Scientist: A tyrosine on one of the target's helices touches both CDR1 and CDR3 of our starting nanobody. The target is a predicted GNAT-family N-acyltransferase from Sharpea, possibly just one domain.

Target sequence: MIKEIEYNQEVHDLVLEVFEACIAKDYSMAGQAYFKTVLEEYDYLNSHHVFYGLFEKDKLVGVIGYQDDVITFFYVRKDFQKKGYGRQLIAYVLKKMKGEYVYVDASPYALAIYEHLGFKKMEEMKTVDGIKTISMVYGGER

Starting nanobody: QVQLQESGGGLVQAGGSLRLSCAASGNSFYLVRLGWYRQAPGKEREFVAAITVRGITDYADSVKGRFTISRDNAKNTVYLQMNSLKPEDTAVYYCASGLGRYWGQGTQVTVSS

The predicted pose of the binder on its target:
């Protein structure tokens, strides 16, 4: 079941858990510190982003967030990955987002999922100040 | 996904002051920390100052006591007040978001004797 949620401690803990398990290896120490600093800004994140949670038997197993036309958060618990939950979350917010084009800075962790759903790379994968991502677009030009 | 627009650069005599501004917009994940870097000809970009949404500041040792960073969270605009300028401060000053994932086109600051 997917529903709108607030960014709270439960969401924070899920995001951090997935980051440490799946993403942190692609970040420098400075990049990891910045990421963790952002995760502590509950009020700022809630004021700028819309969040949705995926629940399995009342357990939060995945989170997606967007701001305007950009997917800004996308995390699924490791034990629930590769079971279609990530695709469900992305498909859900693509129906909610109003822009003709949807953008994301995809980590290596999520690149294949976005490509499968029709996102196109806008550039080569790059590392800037210890954060490895590639910008992608849905519904637009490459 | 982030746009950064600097303004306020120019030519100033040593000992003078300038105030730089940077209007930021876009993905707020990258706007939690905003700051300034600078690059003199033939040198690598170097950190100058940064500020978070909570007002936590950080300064390079070379500018401490002379430069003051501030921000207006409602406008996502960051300011750099530069006092007691020295010829060594001559550089292109770049506004940057996050850890430099996005940065603006830069504004030239030239400090003459």
């Amino acid at each position: 079941m997917i529903k709108e949620i607030e960014y709270n401690q439960e969401v924070h803990d899920l995001v951090l858990e997935v980051f440490e398990a799946c993403i942190a290896k692609d970040y420098s120490m400075a990049g990891q510190a910045y990421f963790k600093t952002v995760l502590e800004e509950y009020d700022y994140l809630n004021s700028h982003h819309v969040f949705y949670g995926l629940f399995e038997k009342d357990k939060l197993v995945g989170v997606i967030g967007y701001q305007d036309d950009v997917i800004t958060f996308f995390y699924v618990r490791k034990d629930f990955q590769k079971k279609g939950y990530g695709r469900q979350l992305i498909a859900y917010v693509l129906k909610k987002m109003k822009g003709e084009y949807v953008y994301v800075d995809a980590s290596p962790y999520a690149l294949a999922i976005y490509e499968h759903l029709g996102f196109k790379k806008m550039e080569e994968m790059k590392t800037v100040d210890g954060i490895k991502t590639i910008s992608m677009v849905y519904g637009g030009e490459r | 996904q982030v746009q950064l627009q600097e303004s306020g650069g120019g030519l100033v005599q040593a000992g003078g002051s300038l105030r730089l501004s940077c209007a930021a917009s876009g993905n707020s994940f990258y706007l939690v920390r905003l700051g300034w870097y600078r690059q003199a000809p033939g040198k690598e970009r170097e950190f100058v100052a940064a500020i978070t949404v909570r007002g936590i500041t950080d300064y390079a040792d070379s500018v401490k006591g002379r430069f003051t960073i501030s921000r207006d969270n409602a406008k996502n605009t960051v300011y750099l007040q530069m006092n007691s300028l020295k010829p060594e401060d001559t550089a292109v000053y770049y506004c940057a978001s996050g850890l430099g994932r996005y940065w603006g086109q830069g504004t030239q600051v030239t400090v003459s004797s």

Colleague: That is the target's Tyr34, numbering sequentially along each chain. All structures and binding effects here are computed and remain untested by experiment. Each design is compared with the reference, the best so far.

Scientist: Would Arg33Gln in CDR1 help or hurt the predicted interaction?

Colleague: Neither, really, so the reference stays. Both side chains rest against the target's Tyr34, which suggests the positive charge is dispensable.

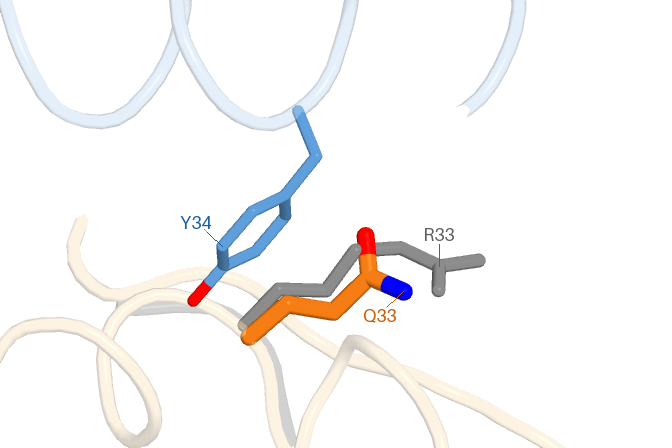
Arg33Gln beside the target's Tyr34, with the old side chain gray, the new one orange and target residues blue. Only one of the repeated predictions is pictured each time, with dashes for its possible hydrogen bonds; the text follows the consensus of the predictions, so the two can differ.

Scientist: Before I order Ser28Gly in CDR1 with Gly100Phe in CDR3, do they hurt binding?

Colleague: Yes, predicted binding suffers. Ser28 packs against the target's Tyr44 and His48 and hydrogen-bonds to His49 and Gln67; glycine keeps only a backbone bond to Gln67. Phe100 loses glycine's backbone bond to the target's Asp129. Either mutation could be responsible.

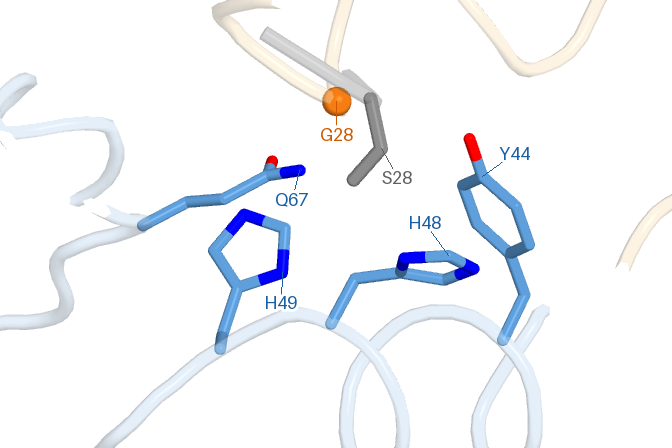
Ser28Gly with the target's Tyr44, His48, His49 and Gln67.

Scientist: If we introduce Val32Ser in CDR1 and Gly100Asn, should we expect improvement?

Colleague: No, expect a decline. The pair gives up valine's packing against the target's Val38 and Tyr44 and may disturb the bond to Asp129, but the modeled placement is too uncertain to tell what happens.

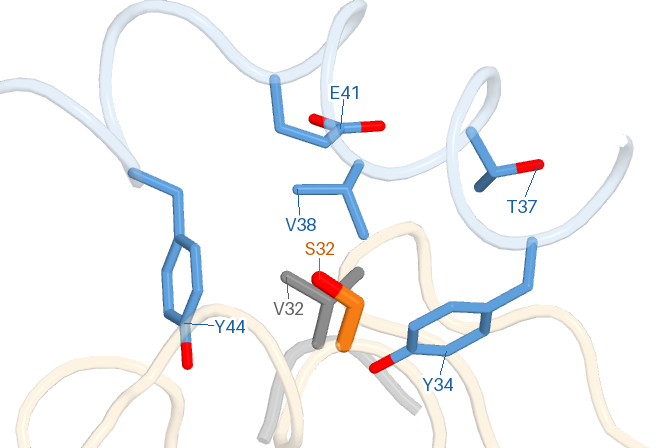
Val32Ser with the target's Tyr34, Thr37, Val38, Glu41 and Tyr44.

Scientist: Would Arg101Ala in CDR3 help or hurt?

Colleague: It is predicted to help, and becomes the reference. Arginine forms salt bridges with the target's Asp105 and Glu123 but sits near the like-charged Lys126. Alanine gives up those bridges, keeps packing against Val128, and adds packing and a backbone hydrogen bond with Asp129. The binder's Phe29 and Tyr30 gain packing too, though Tyr30 and Tyr102 lose bonds to the target's Asp105. Shedding bulk and repulsion may let the loop settle better.

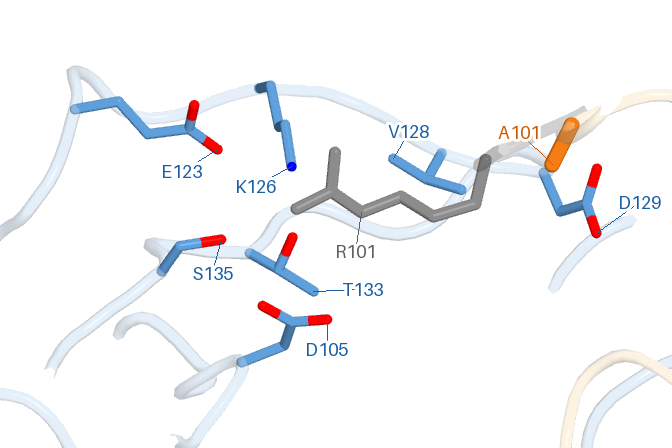
Arg101Ala with the target's Asp105, Glu123, Lys126, Val128, Asp129, Thr133 and Ser135.

Scientist: Before Gly98Leu in CDR3 goes on the order sheet, does it hurt binding?

Colleague: Yes, in the model. Glycine grazes the target's Tyr34 and Asp129, and leucine only Asp129. Despite some new contacts elsewhere, the binder's Phe29 and Tyr30 lose their recently gained packing, and its Leu99 leaves the target's Ala30. A side chain here may shift the loop.

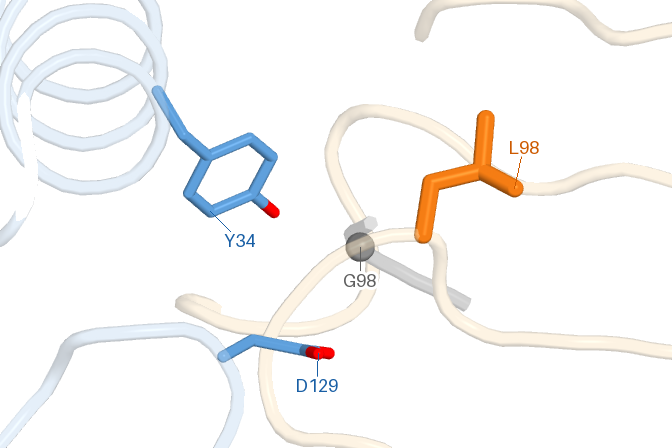
Gly98Leu with the target's Tyr34 and Asp129.

Scientist: Should we expect a better binder from Phe29Glu in CDR1?

Colleague: No, expect a worse one. Phenylalanine packs against the target's Tyr34, Phe35, Val38 and Ile131, with a backbone bond to Tyr34. Glutamate trades all that for packing against Thr72. This largely hydrophobic spot probably accommodates a charge poorly.

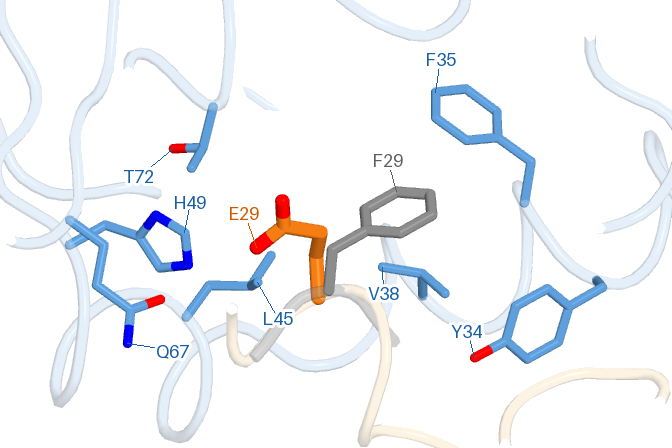
Phe29Glu with the target's Tyr34, Phe35, Val38, Leu45, His49, Gln67 and Thr72.

Scientist: Would Gly26Asp and Leu31Asp, both in CDR1, help or hurt?

Colleague: The prediction says they hurt badly. Gly26 bonds through its backbone to the target's Gln67, while Leu31 only brushes Tyr34 and Tyr44. The mutant has no reliable placement. Added negative charge may be unwelcome near the target's acidic residues, but that is conjecture.

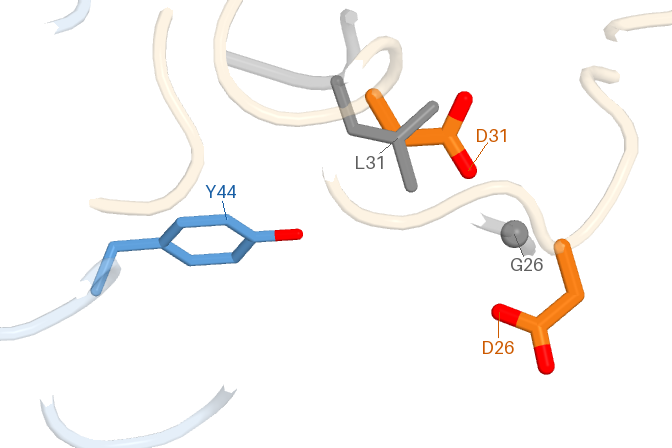
Leu31Asp and Gly26Asp with the target's Tyr44.

Scientist: Before I order Val32Ile, does it hurt binding?

Colleague: Yes, predicted binding drops. Isoleucine keeps valine's packing against the target's Val38 and Tyr44, reaches Tyr34 and Glu41, and adds a backbone bond to Tyr34. Meanwhile the binder's Phe29 loses the target's Ile131. The extra bulk might nudge the loop, but the contacts don't clearly explain the decline.

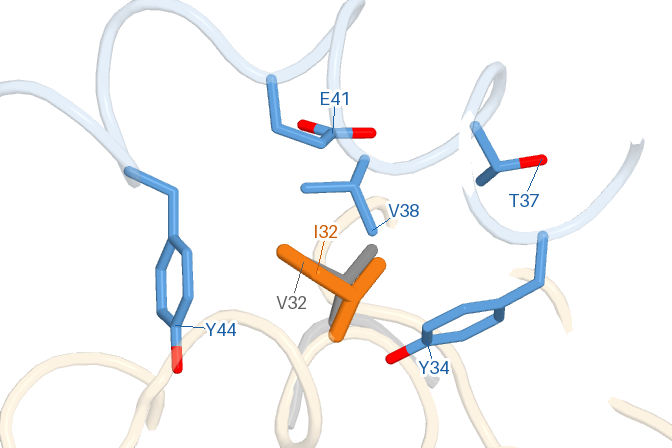
Val32Ile with the target's Tyr34, Thr37, Val38, Glu41 and Tyr44.

Scientist: If we introduce Asn27Met in CDR1 with Leu31Asp, should the binder improve?

Colleague: No, expect a steep decline. Asn27 only skims the target's Gln67 and Thr72, and again the mutant cannot be placed with confidence. Leu31Asp is shared with the previous large drop, making it a suspect, perhaps because leucine supports the loop's shape. No design isolates it, though.

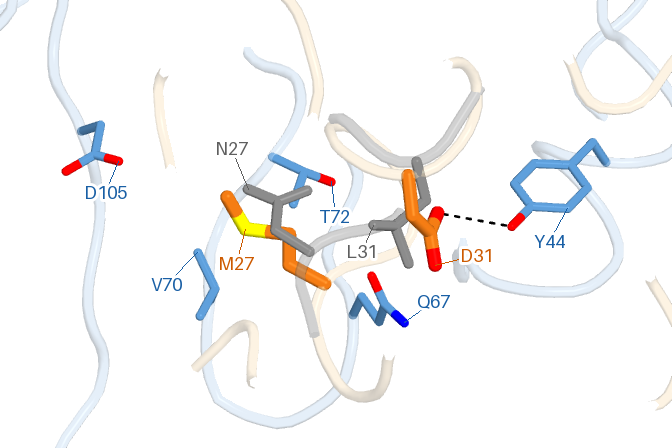
Leu31Asp and Asn27Met with the target's Tyr44, Gln67, Val70, Thr72 and Asp105.

Scientist: Would Arg54Lys in CDR2 help or hurt?

Colleague: Neither, by prediction, so we keep arginine. Lysine still packs against the target's Glu41 but loses the salt bridge to it and the hydrogen bond to Glu40's backbone. Those bonds may be worth little, or be offset by a new backbone bond from the binder's Val32 to the target's Tyr34.

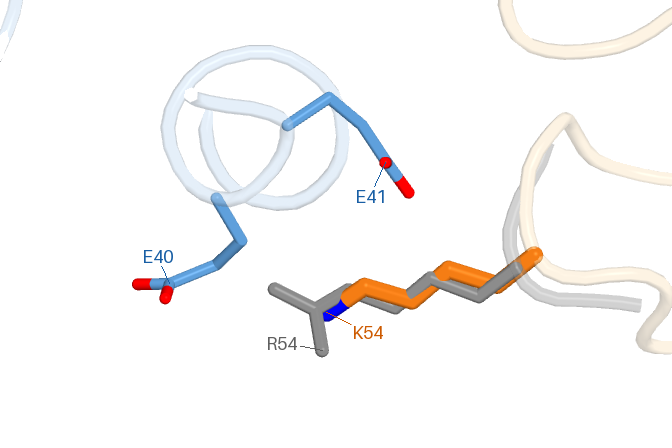
Arg54Lys with the target's Glu40 and Glu41.

Scientist: Before I add Gly98Asp to the order, does it hurt binding?

Colleague: Yes, the model has it weaker. Aspartate makes no lasting target contact. As with leucine, the binder's Phe29 and Tyr30 lose packing, and now Ala101 also loses its bond to the target's Asp129. Two such different replacements both doing worse suggests the loop needs glycine's small size or flexibility.

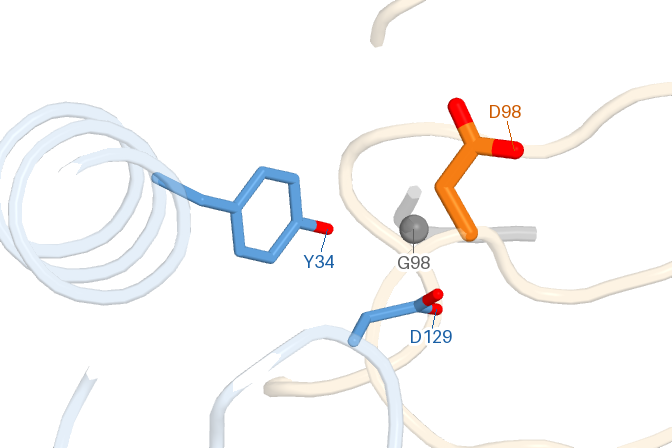
Gly98Asp with the target's Tyr34 and Asp129.

Scientist: Should we expect improvement from Gly26Tyr with Arg54Asn?

Colleague: No, expect a large loss. Tyrosine adds a ring where the binder's backbone meets the target's Gln67, and asparagine removes the charge facing Glu41. With no trustworthy model of the complex, neither mutation can be singled out.

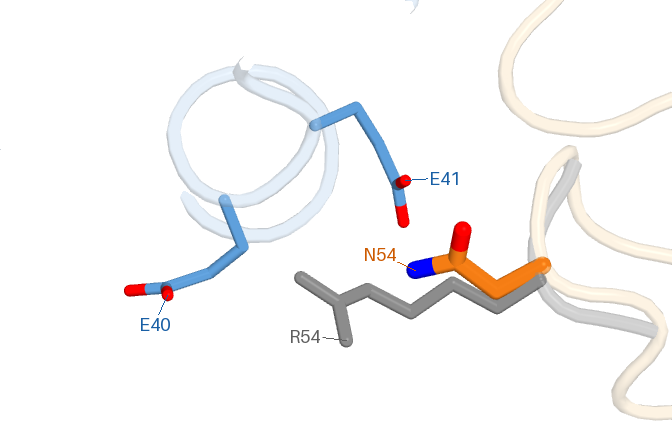
Arg54Asn, laid onto the reference's pose, with the target's Glu40 and Glu41.

Scientist: Would Arg33Gly help or hurt?

Colleague: It is predicted to hurt. Glycine makes a backbone bond to the target's Tyr34 but no longer packs against it. Since glutamine was tolerated, what probably counts is having a side chain to lean on the tyrosine or steady the loop.

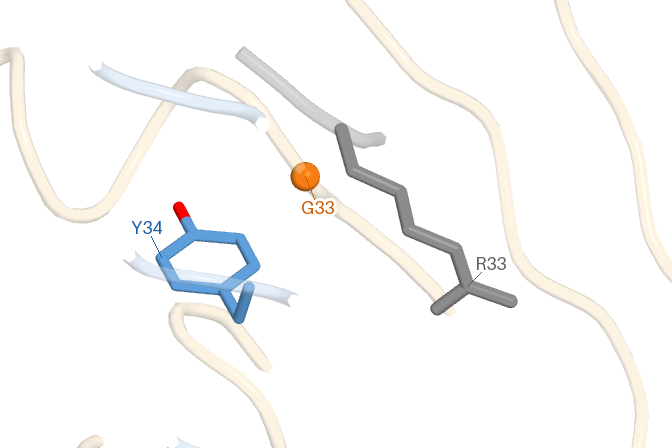
Arg33Gly with the target's Tyr34.

Scientist: Before I order Phe29Asn with Gly100Asn, do they hurt binding?

Colleague: No, they are predicted to help, and this becomes the reference. Asn29 gives up packing against the target's Tyr34, Phe35 and Ile131, but keeps Val38 and the backbone bond to Tyr34. It also reaches Phe73 and hydrogen-bonds to His49 and Thr72's backbone, so a neutral amide seems to find polar partners here. Asn100 only grazes the target's Asp129, losing glycine's bond. The binder's Ser28, Tyr30 and Val32 gain hydrogen bonds, while its Arg33 leaves the tyrosine. The credit belongs to the pair.

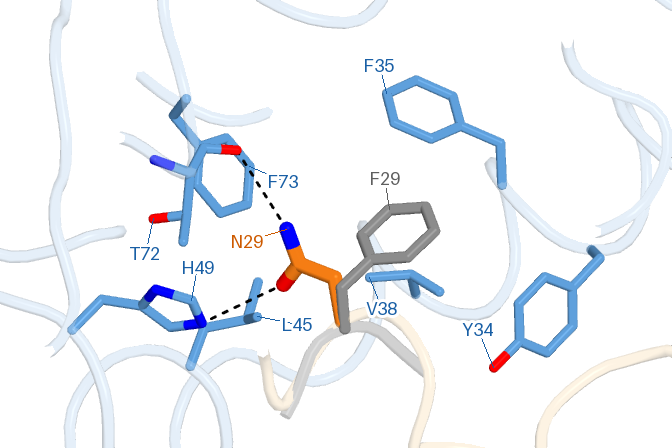
Phe29Asn with the target's Tyr34, Phe35, Val38, Leu45, His49, Thr72 and Phe73.

Scientist: If we then introduce Asn29Ser, should we expect improvement?

Colleague: No, expect a decline. Serine loses asparagine's hydrogen bonds and makes only glancing contact with the target's Val38, His49 and Phe73. The binder's Val32 also loses hold of the target's Tyr34. Polarity alone seems insufficient; serine is probably too short.

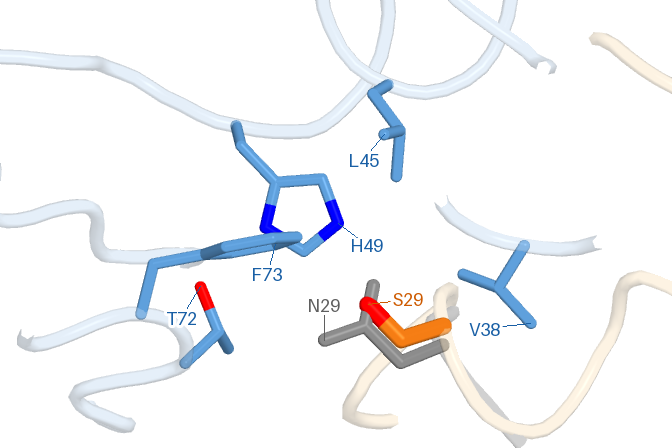
Asn29Ser with the target's Val38, Leu45, His49, Thr72 and Phe73.

Scientist: Would Val32Trp with Gly98Tyr help or hurt?

Colleague: They hurt a great deal, according to the prediction. Both rings pack against the target's Tyr34, but Trp32 gains Thr37 while losing Tyr44. The binder's Tyr30, Val53 and Leu99 also lose packing. Crowding around the tyrosine is plausible, though the two mutations can't be separated.

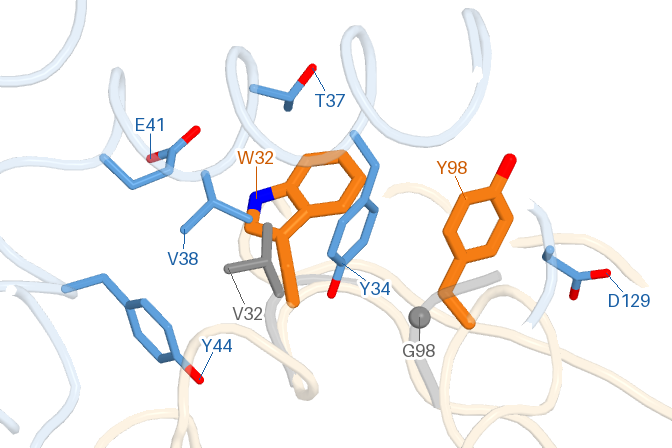
Val32Trp and Gly98Tyr with the target's Tyr34, Thr37, Val38, Glu41, Tyr44 and Asp129.

Scientist: Which design comes out best overall?

Colleague: The one carrying Arg101Ala, Phe29Asn and Gly100Asn. It is predicted to be far better than the start, with moderate confidence in its interface.

Final nanobody: QVQLQESGGGLVQAGGSLRLSCAASGNSNYLVRLGWYRQAPGKEREFVAAITVRGITDYADSVKGRFTISRDNAKNTVYLQMNSLKPEDTAVYYCASGLNAYWGQGTQVTVSS

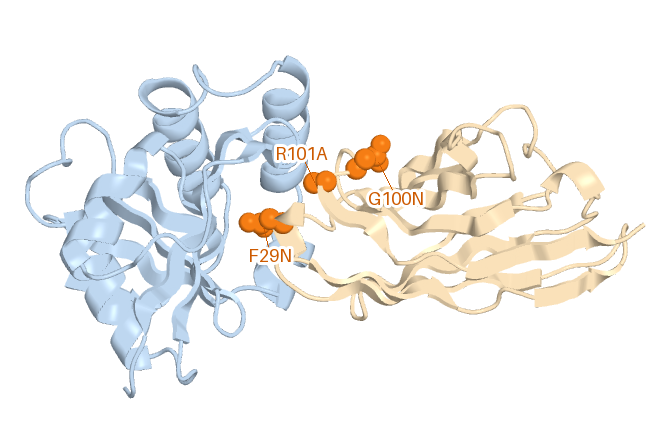
The final complex, target pale blue and binder pale orange, with side chains that differ from the start as orange spheres.

Scientist: So what does this target want from a binder?

Colleague: The predictions favor a closely fitted CDR1. Ser28 bonds to the target's His49 and Gln67, a neutral amide at binder position 29 reaches His49 and Thr72, and a compact valine at 32 meets Tyr34, Val38 and Tyr44. In CDR2, Val53 and either arginine or lysine at 54 lie against the target's Glu41. In CDR3, they favor glycine at 98, Leu99 against the target's Tyr34, and a small alanine at 101 beside Val128 and Asp129.

They disfavor glutamate or serine at binder position 29, extra bulk at 32 and glycine at 33. Replacing Gly26 or putting aspartate at 31 also looks risky, though that evidence comes only from paired mutations.